The target was a hemerythrin-like metal-binding protein from Desulfocurvibacter africanus. Its site was a helical surface bearing acidic, basic and hydrophobic side chains, approached by the second and third helices of a 94-residue minibinder. All structures and binding effects described here were computed, not measured.

Target sequence: MGKITWCSDFCVGVAEIDAQHERLVSMVNELFRAYMLGREKDVLSDIITGLSDYTAYHFSTEERLMDEHAYPATAEHRLEHREFIDRSIDFLLAYTSSNQEQNLAPVVLDYLEDWLLKHIRGTDVELGEFLRDKGVQ

Starting binder: MSEEERVRLIIRRLIEQLERAIEMVDRGDEAGLAKAHARARRQIRRIIKNFPKEARAAVYVKKNMIDAKYADGDKALEKRKLREAIEIARGLLQ

This is the structural model for those sequences.
Amino acid sequence: MGKITWCSDFCVGVAEIDAQHERLVSMVNELFRAYMLGREKDVLSDIITGLSDYTAYHFSTEERLMDEHAYPATAEHRLEHREFIDRSIDFLLAYTSSNQEQNLAPVVLDYLEDWLLKHIRGTDVELGEFLRDKGVQ
Amino acid sequence: MSEEERVRLIIRRLIEQLERAIEMVDRGDEAGLAKAHARARRQIRRIIKNFPKEARAAVYVKKNMIDAKYADGDKALEKRKLREAIEIARGLLQ
């Protein structure tokens, strides 16, 4: 059903990061469930703003760890973070249109599923391997 | 309280937190800076959710706060972005 089922395959092996990833996935699933029930307009603003705020918090956690341990691919990783943040602003601007009749939820869901899974299961796995080699738990 | 009075109060609170953020940058107070940002974000969420006429400007305030966070230790740039956010918010009160 297009929702993200959290499982151990999403874990990168760093407890703080894994907990935050699980929270992000739960927020995506909340929007998806509302969409499947036809109630996405009740929650869309809260979810988009909440995801924007929580991903900024989550990215700050990863960037702190990258800086503390001199992660070699920090610049590339931060670029992916900035790309997501810029897109989240685009979604919020689209939401603020007073004449928006189009359902924004499927566009947001498609983006979040593609981006979060690519980032969590790819770029963050590489970070997680590096951090575990440094002794980060 | 009228809807207009409510949103103006929220905007004034937003401005207060952005001004406090600038003070925290000047003091080097990272915890105080984080608190000011969190309180400002709360007001922004209220505006975006409940006040359609003001919502778009609130998103630009949020964008400037993000740009300030990504100033990477350049305190002059950080404060400039926060001042721009304040300017946007003050425009809503005119």
């Amino acid at each position: 059903m297009g929702k993200i089922t959290w499982c151990s395959d999403f874990c990168v092996g760093v407890a703080e990061i894994d907990a935050q990833h699980e929270r992000l996935v739960s927020m995506v699933n909340e929007l998806f469930r509302a969409y499947m029930l036809g109630r996405e307009k009740d929650v869309l603003s809260d979810i988009i703003t909440g995801l924007s705020d929580y991903t900024a918090y989550h990215f700050s956690t990863e960037e702190r760890l990258m800086d503390e341990h001199a992660y070699p691919a920090t610049a590339e990783h931060r670029l992916e973070h900035r790309e997501f943040i810029d897109r989240s602003i685009d979604f919020l601007l689209a939401y603020t249109s007073s004449n928006q009749e189009q359902n924004l939820a499927p566009v947001v869901l498609d983006y979040l599923e593609d981006w979060l899974l690519k980032h969590i299961r790819g770029t963050d796995v590489e970070l997680g391997e590096f951090l575990r080699d440094k002794g980060v738990q | 309280m009228s809807e207009e009075e409510r949103v103006r109060l929220i905007i004034r609170r937003l401005i207060e937190q952005l001004e406090r953020a600038i003070e925290m940058v000047d003091r080097g107070d990272e915890a105080g800076l984080a608190k000011a940002h969190a309180r400002a974000r709360r007001q922004i969420r209220r505006i975006i959710k409940n006040f359609p006429k003001e919502a778009r400007a609130a998103v630009y305030v949020k964008k400037n706060m993000i740009d300030a966070k990504y100033a990477d230790g350049d305190k002059a740039l950080e404060k400039r972005k926060l001042r721009e956010a304040i300017e946007i918010a003050r425009g809503l009160l005119q």

Each variant was made from and compared with the reference, the best design so far. Its substitutions were carried forward only if it became the new reference.

## Variant 1

R56Y/K62N/K63M ranked far lower than the starting design, and no reliable complex emerged. Binder Arg56 had rested against target Leu93, while binder Lys62 had formed a salt bridge with target Asp53 and contacted target Ile89 and Leu92. Replacing binder Lys63 removed a positive charge near target Arg82, but any relief of repulsion was apparently outweighed.

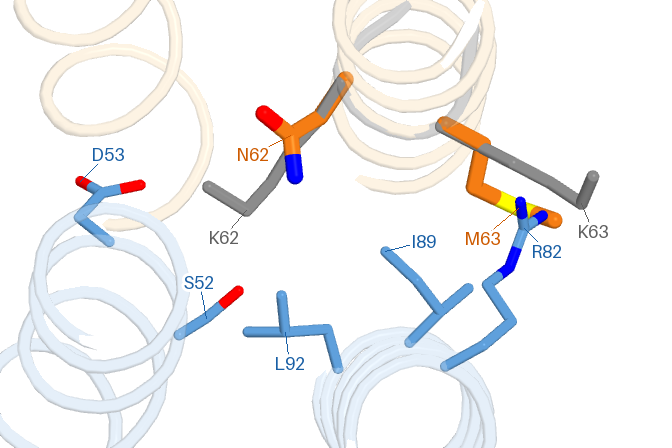
K62N and K63M are overlaid on the reference pose near target Asp53, Arg82 and Ile89, with old side chains gray, new ones orange and target residues blue. In every panel, a dashed line is a polar contact in that particular model; a bond that most other predictions lack is treated as absent in the text.

## Variant 2

H37E/I66A was computed to be strongly unfavorable, leaving the binder's placement uncertain. Binder His37 had made no persistent target contact, whereas binder Ile66 had covered target Ile85 and Ile89. Lost hydrophobic packing, the new negative charge or both could have been responsible.

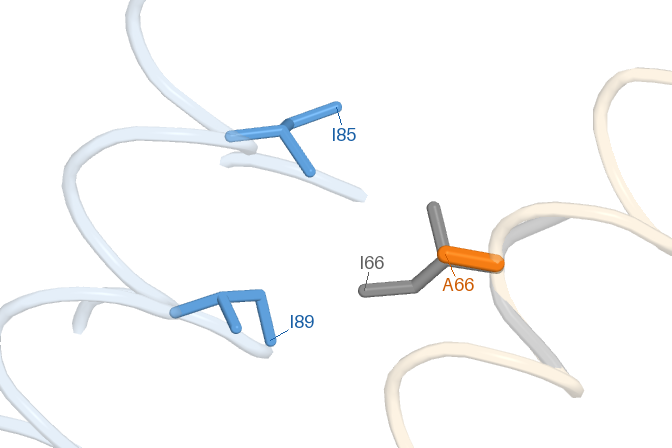
I66A is overlaid on the reference pose beside target Ile85 and Ile89.

## Variant 3

With A31E/H37L, the modelled interaction was essentially unchanged. Neither of these second-helix positions engaged the target consistently before or after, which probably explained the tolerance.

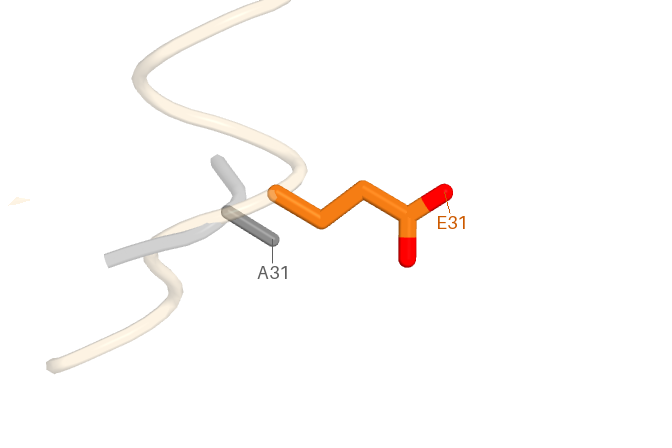
A31E is shown with no target residue nearby.

## Variant 4

K49R/V59P/Y70V was predicted to destabilize the complex severely, and no dependable pose remained. Binder Lys49 had paired with target Asp46, and binder Val59 had nestled against target Ile89, Leu92 and Leu93. Binder Tyr70 had hydrogen-bonded to target Glu63 and lain against target Arg78 and Ile85. Proline disrupts helices and valine lacks tyrosine's reach and hydroxyl, so either could have contributed.

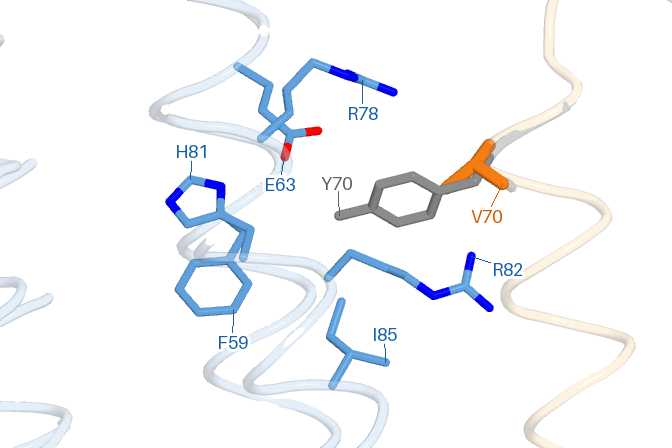
Y70V is overlaid on the reference pose near target Glu63, Arg78 and Ile85.

## Variant 5

Y60L/K69N ranked higher and became the reference. Binder Tyr60 had packed against target Leu93, which leucine only grazed. Binder Lys69 had brushed target Ala56 and Ser60, whereas asparagine made no lasting contact. Binder Tyr70 also lost its packing against target Glu63. These diminished contacts did not explain the gain.

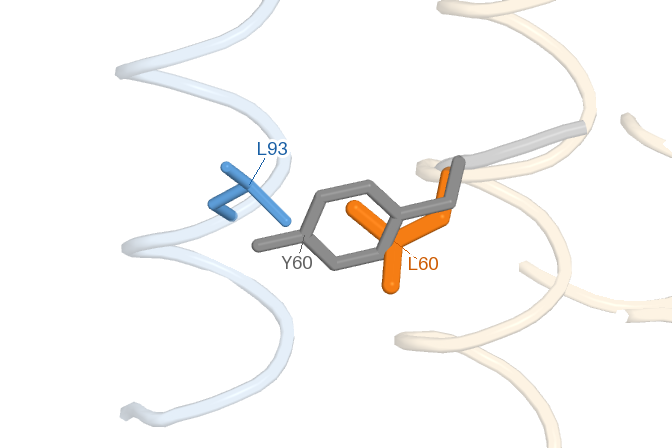
Y60L is shown beside target Leu93.

## Variant 6

R41K/Y70K/D72E was expected to be a much weaker binder and could not be placed with confidence. Binder Arg41 had contacted target Asp53, binder Tyr70 had lain against target Arg78 and Ile85, and binder Asp72, in a loop, had paired with that arginine. Although two substitutions conserved charge, Y70K exchanged an aromatic ring for a cation that target Arg78 might repel.

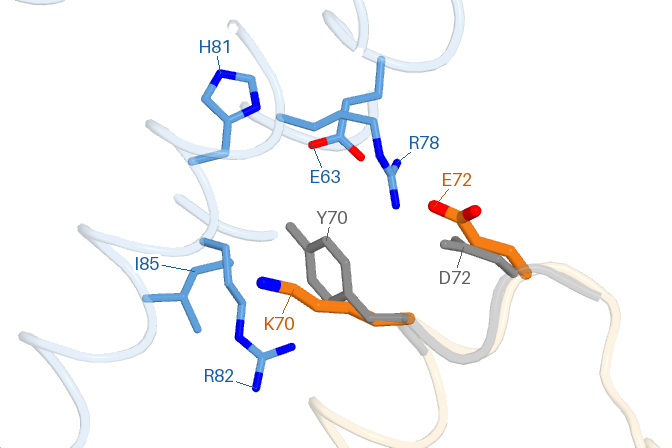
Y70K and D72E are overlaid on the reference pose near target Glu63, Arg78 and Ile85.

## Variant 7

Y70Q/D72N also ranked far lower, with no convincing binding geometry. Glutamine lacked the ring that had met target Arg78 and Ile85, and asparagine lacked the charge for a salt bridge to Arg78. Neutral amides thus seemed inadequate at one or both positions.

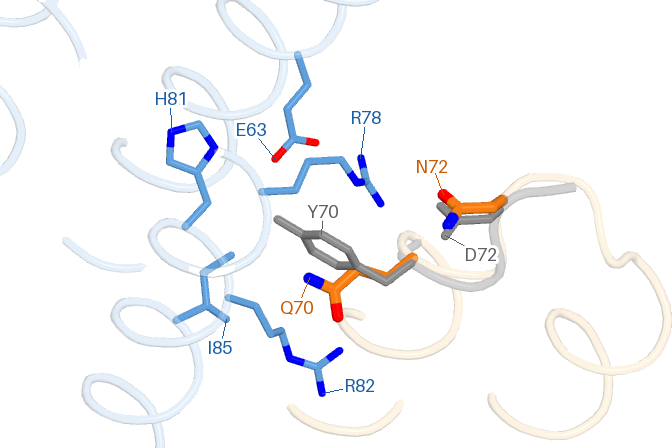
Y70Q and D72N are overlaid on the reference pose beside target Arg78 and Ile85.

## Variant 8

After A55T/K62L, the modelled interaction became much weaker and its geometry doubtful. Binder Ala55 had fitted against target Thr96, where a branched threonine might crowd the interface. Leucine at binder position 62 could in principle pack against target Ile89 and Leu92, but offered no polar group to target Asp53, lysine's former partner.

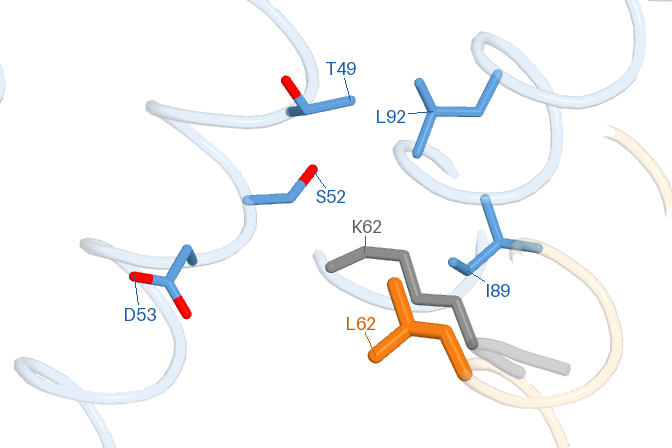
K62L is shown near target Asp53, Ile89 and Leu92.

## Variant 9

V59Y/D67R/D72I was computed to be highly unfavorable, yielding no trustworthy pose. Binder Asp67 and Asp72 had formed salt bridges with target Arg82 and Arg78, respectively, so reversing one charge and removing the other probably spoiled that complementarity. Tyrosine may also have been too large where binder Val59 had met target Leu92 and Leu93.

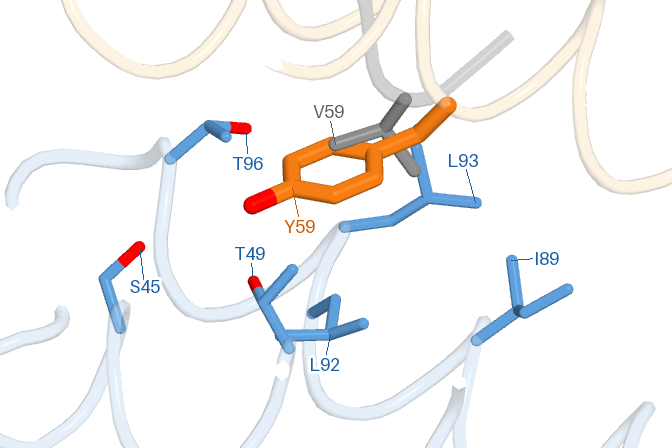
V59Y is shown among target Ile89, Leu92, Leu93 and Thr96.

## Variant 10

A38I/K62Y ranked about level with the reference and was not retained. Binder position 38 remained out of steady contact. Binder Tyr62 gave up lysine's salt bridge to target Asp53 but still packed against target Ile89 and Leu92, suggesting that an aromatic ring could compensate. Binder Ile66 meanwhile traded its contact with target Ile89 for one with target Arg82.

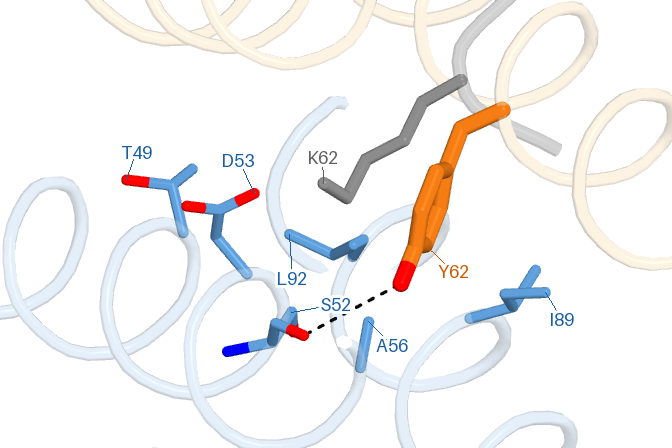
K62Y is shown beside target Asp53, Ile89 and Leu92.

## Variant 11

K62Y/I66A/N69K was predicted to stabilize the complex, and this variant became the reference. Binder Tyr62 again kept lysine's hydrophobic contacts without its salt bridge, while binder Ala66 only skimmed the surface that isoleucine had covered. Unlike asparagine, the restored binder Lys69 formed a salt bridge with target Glu63, a hydrogen bond to target Ser60 and a backbone hydrogen bond with target Arg78.

Elsewhere, binder Arg45 switched its salt bridge from target Asp53 to Asp46 and hydrogen-bonded to target Thr49, and binder Arg41 reached target Ala56. The smaller Ala66 may have let the binder settle differently, but variant 2 had also contained it, so any benefit appeared to depend on context.

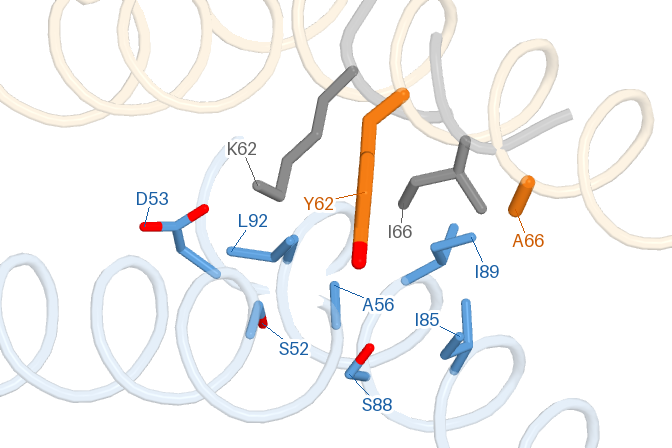
K62Y and I66A are shown near target Asp53, Ile85, Ile89 and Leu92.

## Variant 12

R27E/E30S ranked far below the new reference. Neither binder position held a target contact before or after, yet the pose shifted and binder Arg45 lost its bonds to target Asp46 and Thr49 and its packing against target Gly50. The effect was presumably indirect.

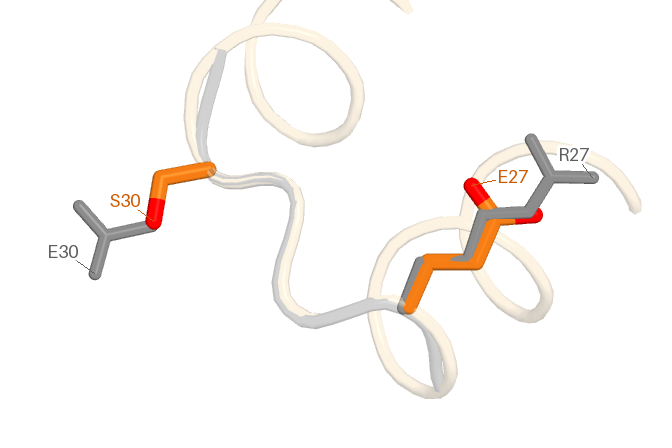
R27E and E30S are shown with the old binder overlaid on the new pose and no target residue nearby.

## Variant 13

E3A/E30S/L60Y greatly weakened the modelled interaction. The binder adopted a different pose, in which its Tyr60 hydrogen-bonded to target Arg78, whereas leucine had grazed target Leu93. Binder positions 3 and 30 stayed off the interface. Variant 12 had shared E30S, casting suspicion on that substitution without isolating it.

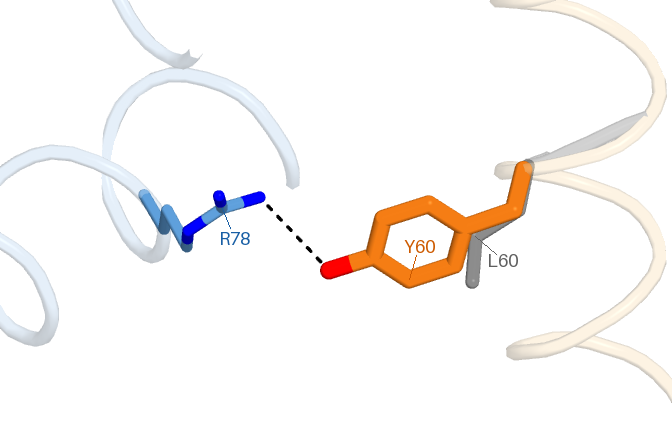
L60Y is shown near target Arg78, with the old binder overlaid on the new pose.

## Variant 14

R41H/R45N/I48A was expected to be a weaker binder. Binder His41 hydrogen-bonded to target Ser52, and binder Asn45 to target Asp53 and the backbone of target Thr49, but the arginines' salt bridges to target Asp53 and Asp46 were gone. Binder Ala48 lost isoleucine's packing against target Thr49 and Tyr95, and binder Tyr62 lost target Leu92. The new hydrogen bonds apparently could not repay these losses.

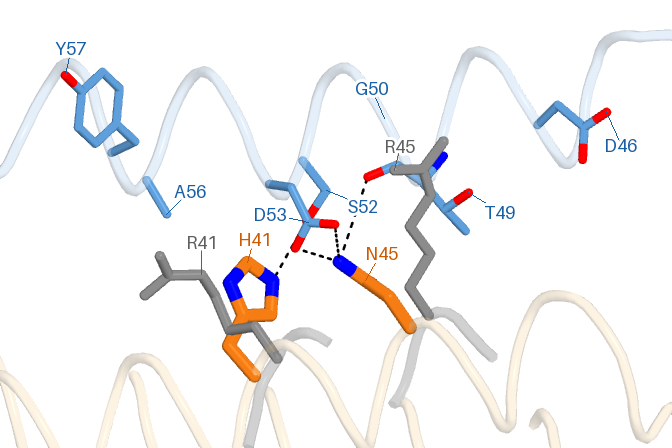
R45N and R41H are shown near target Asp46, Thr49, Ser52 and Asp53.

## Variant 15

I48T/R56Y/D72Q was computed to be very unfavorable. Binder Thr48 kept contact with target Thr49 and gained a backbone hydrogen bond with target Ser45, but lost target Tyr95. Binder Tyr56 packed against target Leu93 and Thr96, which arginine had only brushed. Binder Gln72 lost the salt bridge to target Arg78, and hydrogen bonds from binder Arg45 and Lys69 also disappeared. Together, the losses probably outweighed the added packing.

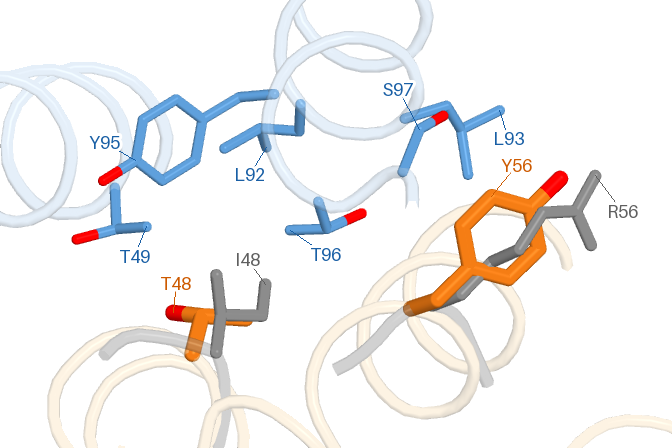
I48T and R56Y are shown beside target Thr49, Leu93, Tyr95 and Thr96.

## Variant 16

K49N/V59W/D67Q was predicted to destabilize the complex greatly. In a different pose, binder Asn49 met target Leu93 and binder Gln67 met target Ser60, replacing salt bridges to target Asp46 and Arg82. Binder Trp59 lay against target Ile85 instead of Leu92 and Leu93. Lost charge pairing and added bulk may both have driven the rearrangement.

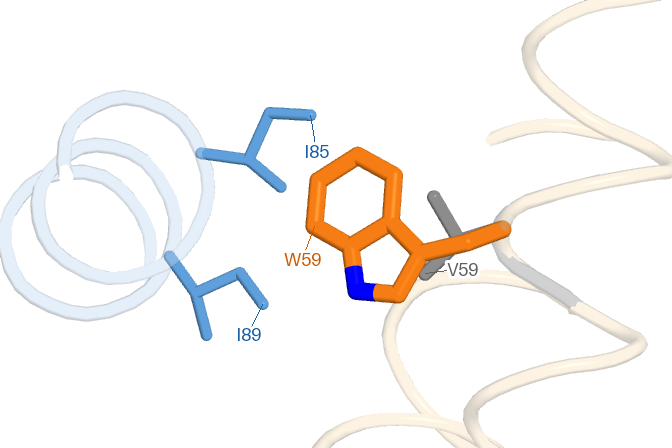
V59W is shown near target Ile85 and Ile89, with the old binder overlaid on the new pose.

## The final design

Variant 11 was the best overall, ranking far higher than the start with a confidently predicted interface. Because binder Lys69 had been restored, its net substitutions were Y60L/K62Y/I66A.

Final binder: MSEEERVRLIIRRLIEQLERAIEMVDRGDEAGLAKAHARARRQIRRIIKNFPKEARAAVLVYKNMADAKYADGDKALEKRKLREAIEIARGLLQ

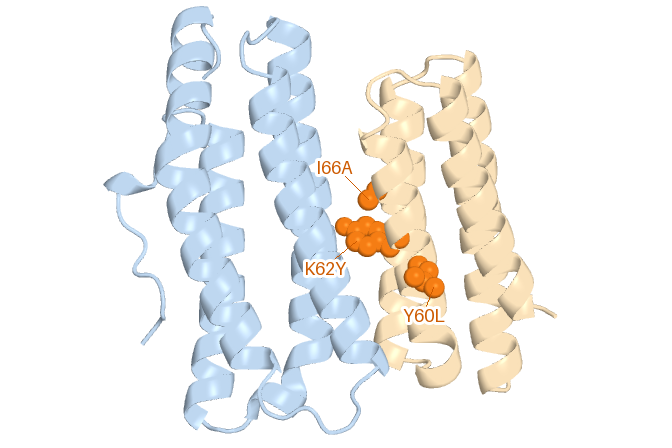
The final complex shows the target in pale blue, the binder in pale orange and the Y60L/K62Y/I66A side chains as orange spheres.

The predictions favored hydrophobic packing flanked by complementary charges. On the binder, aliphatic Ile48 and Val59, small Ala55 and aromatic Tyr62 covered the target patch of Ile89, Leu92, Leu93, Tyr95 and Thr96. Long, basic side chains at binder positions 41, 45 and 49 matched target Asp46 and Asp53, while binder Asp67 and Asp72 matched target Arg82 and Arg78. Binder Lys69 and Tyr70 engaged target Glu63, with the ring also resting on target Arg78, Arg82 and Ile85.

The predictions disfavored variants that removed these flanking charges, replaced binder Tyr70, shortened binder Ile48, or put proline or a bulky aromatic at binder position 59. Even changes away from the interface, such as R27E/E30S, could be costly. Since every variant combined substitutions, these preferences were better supported as a pattern than as rules for single residues.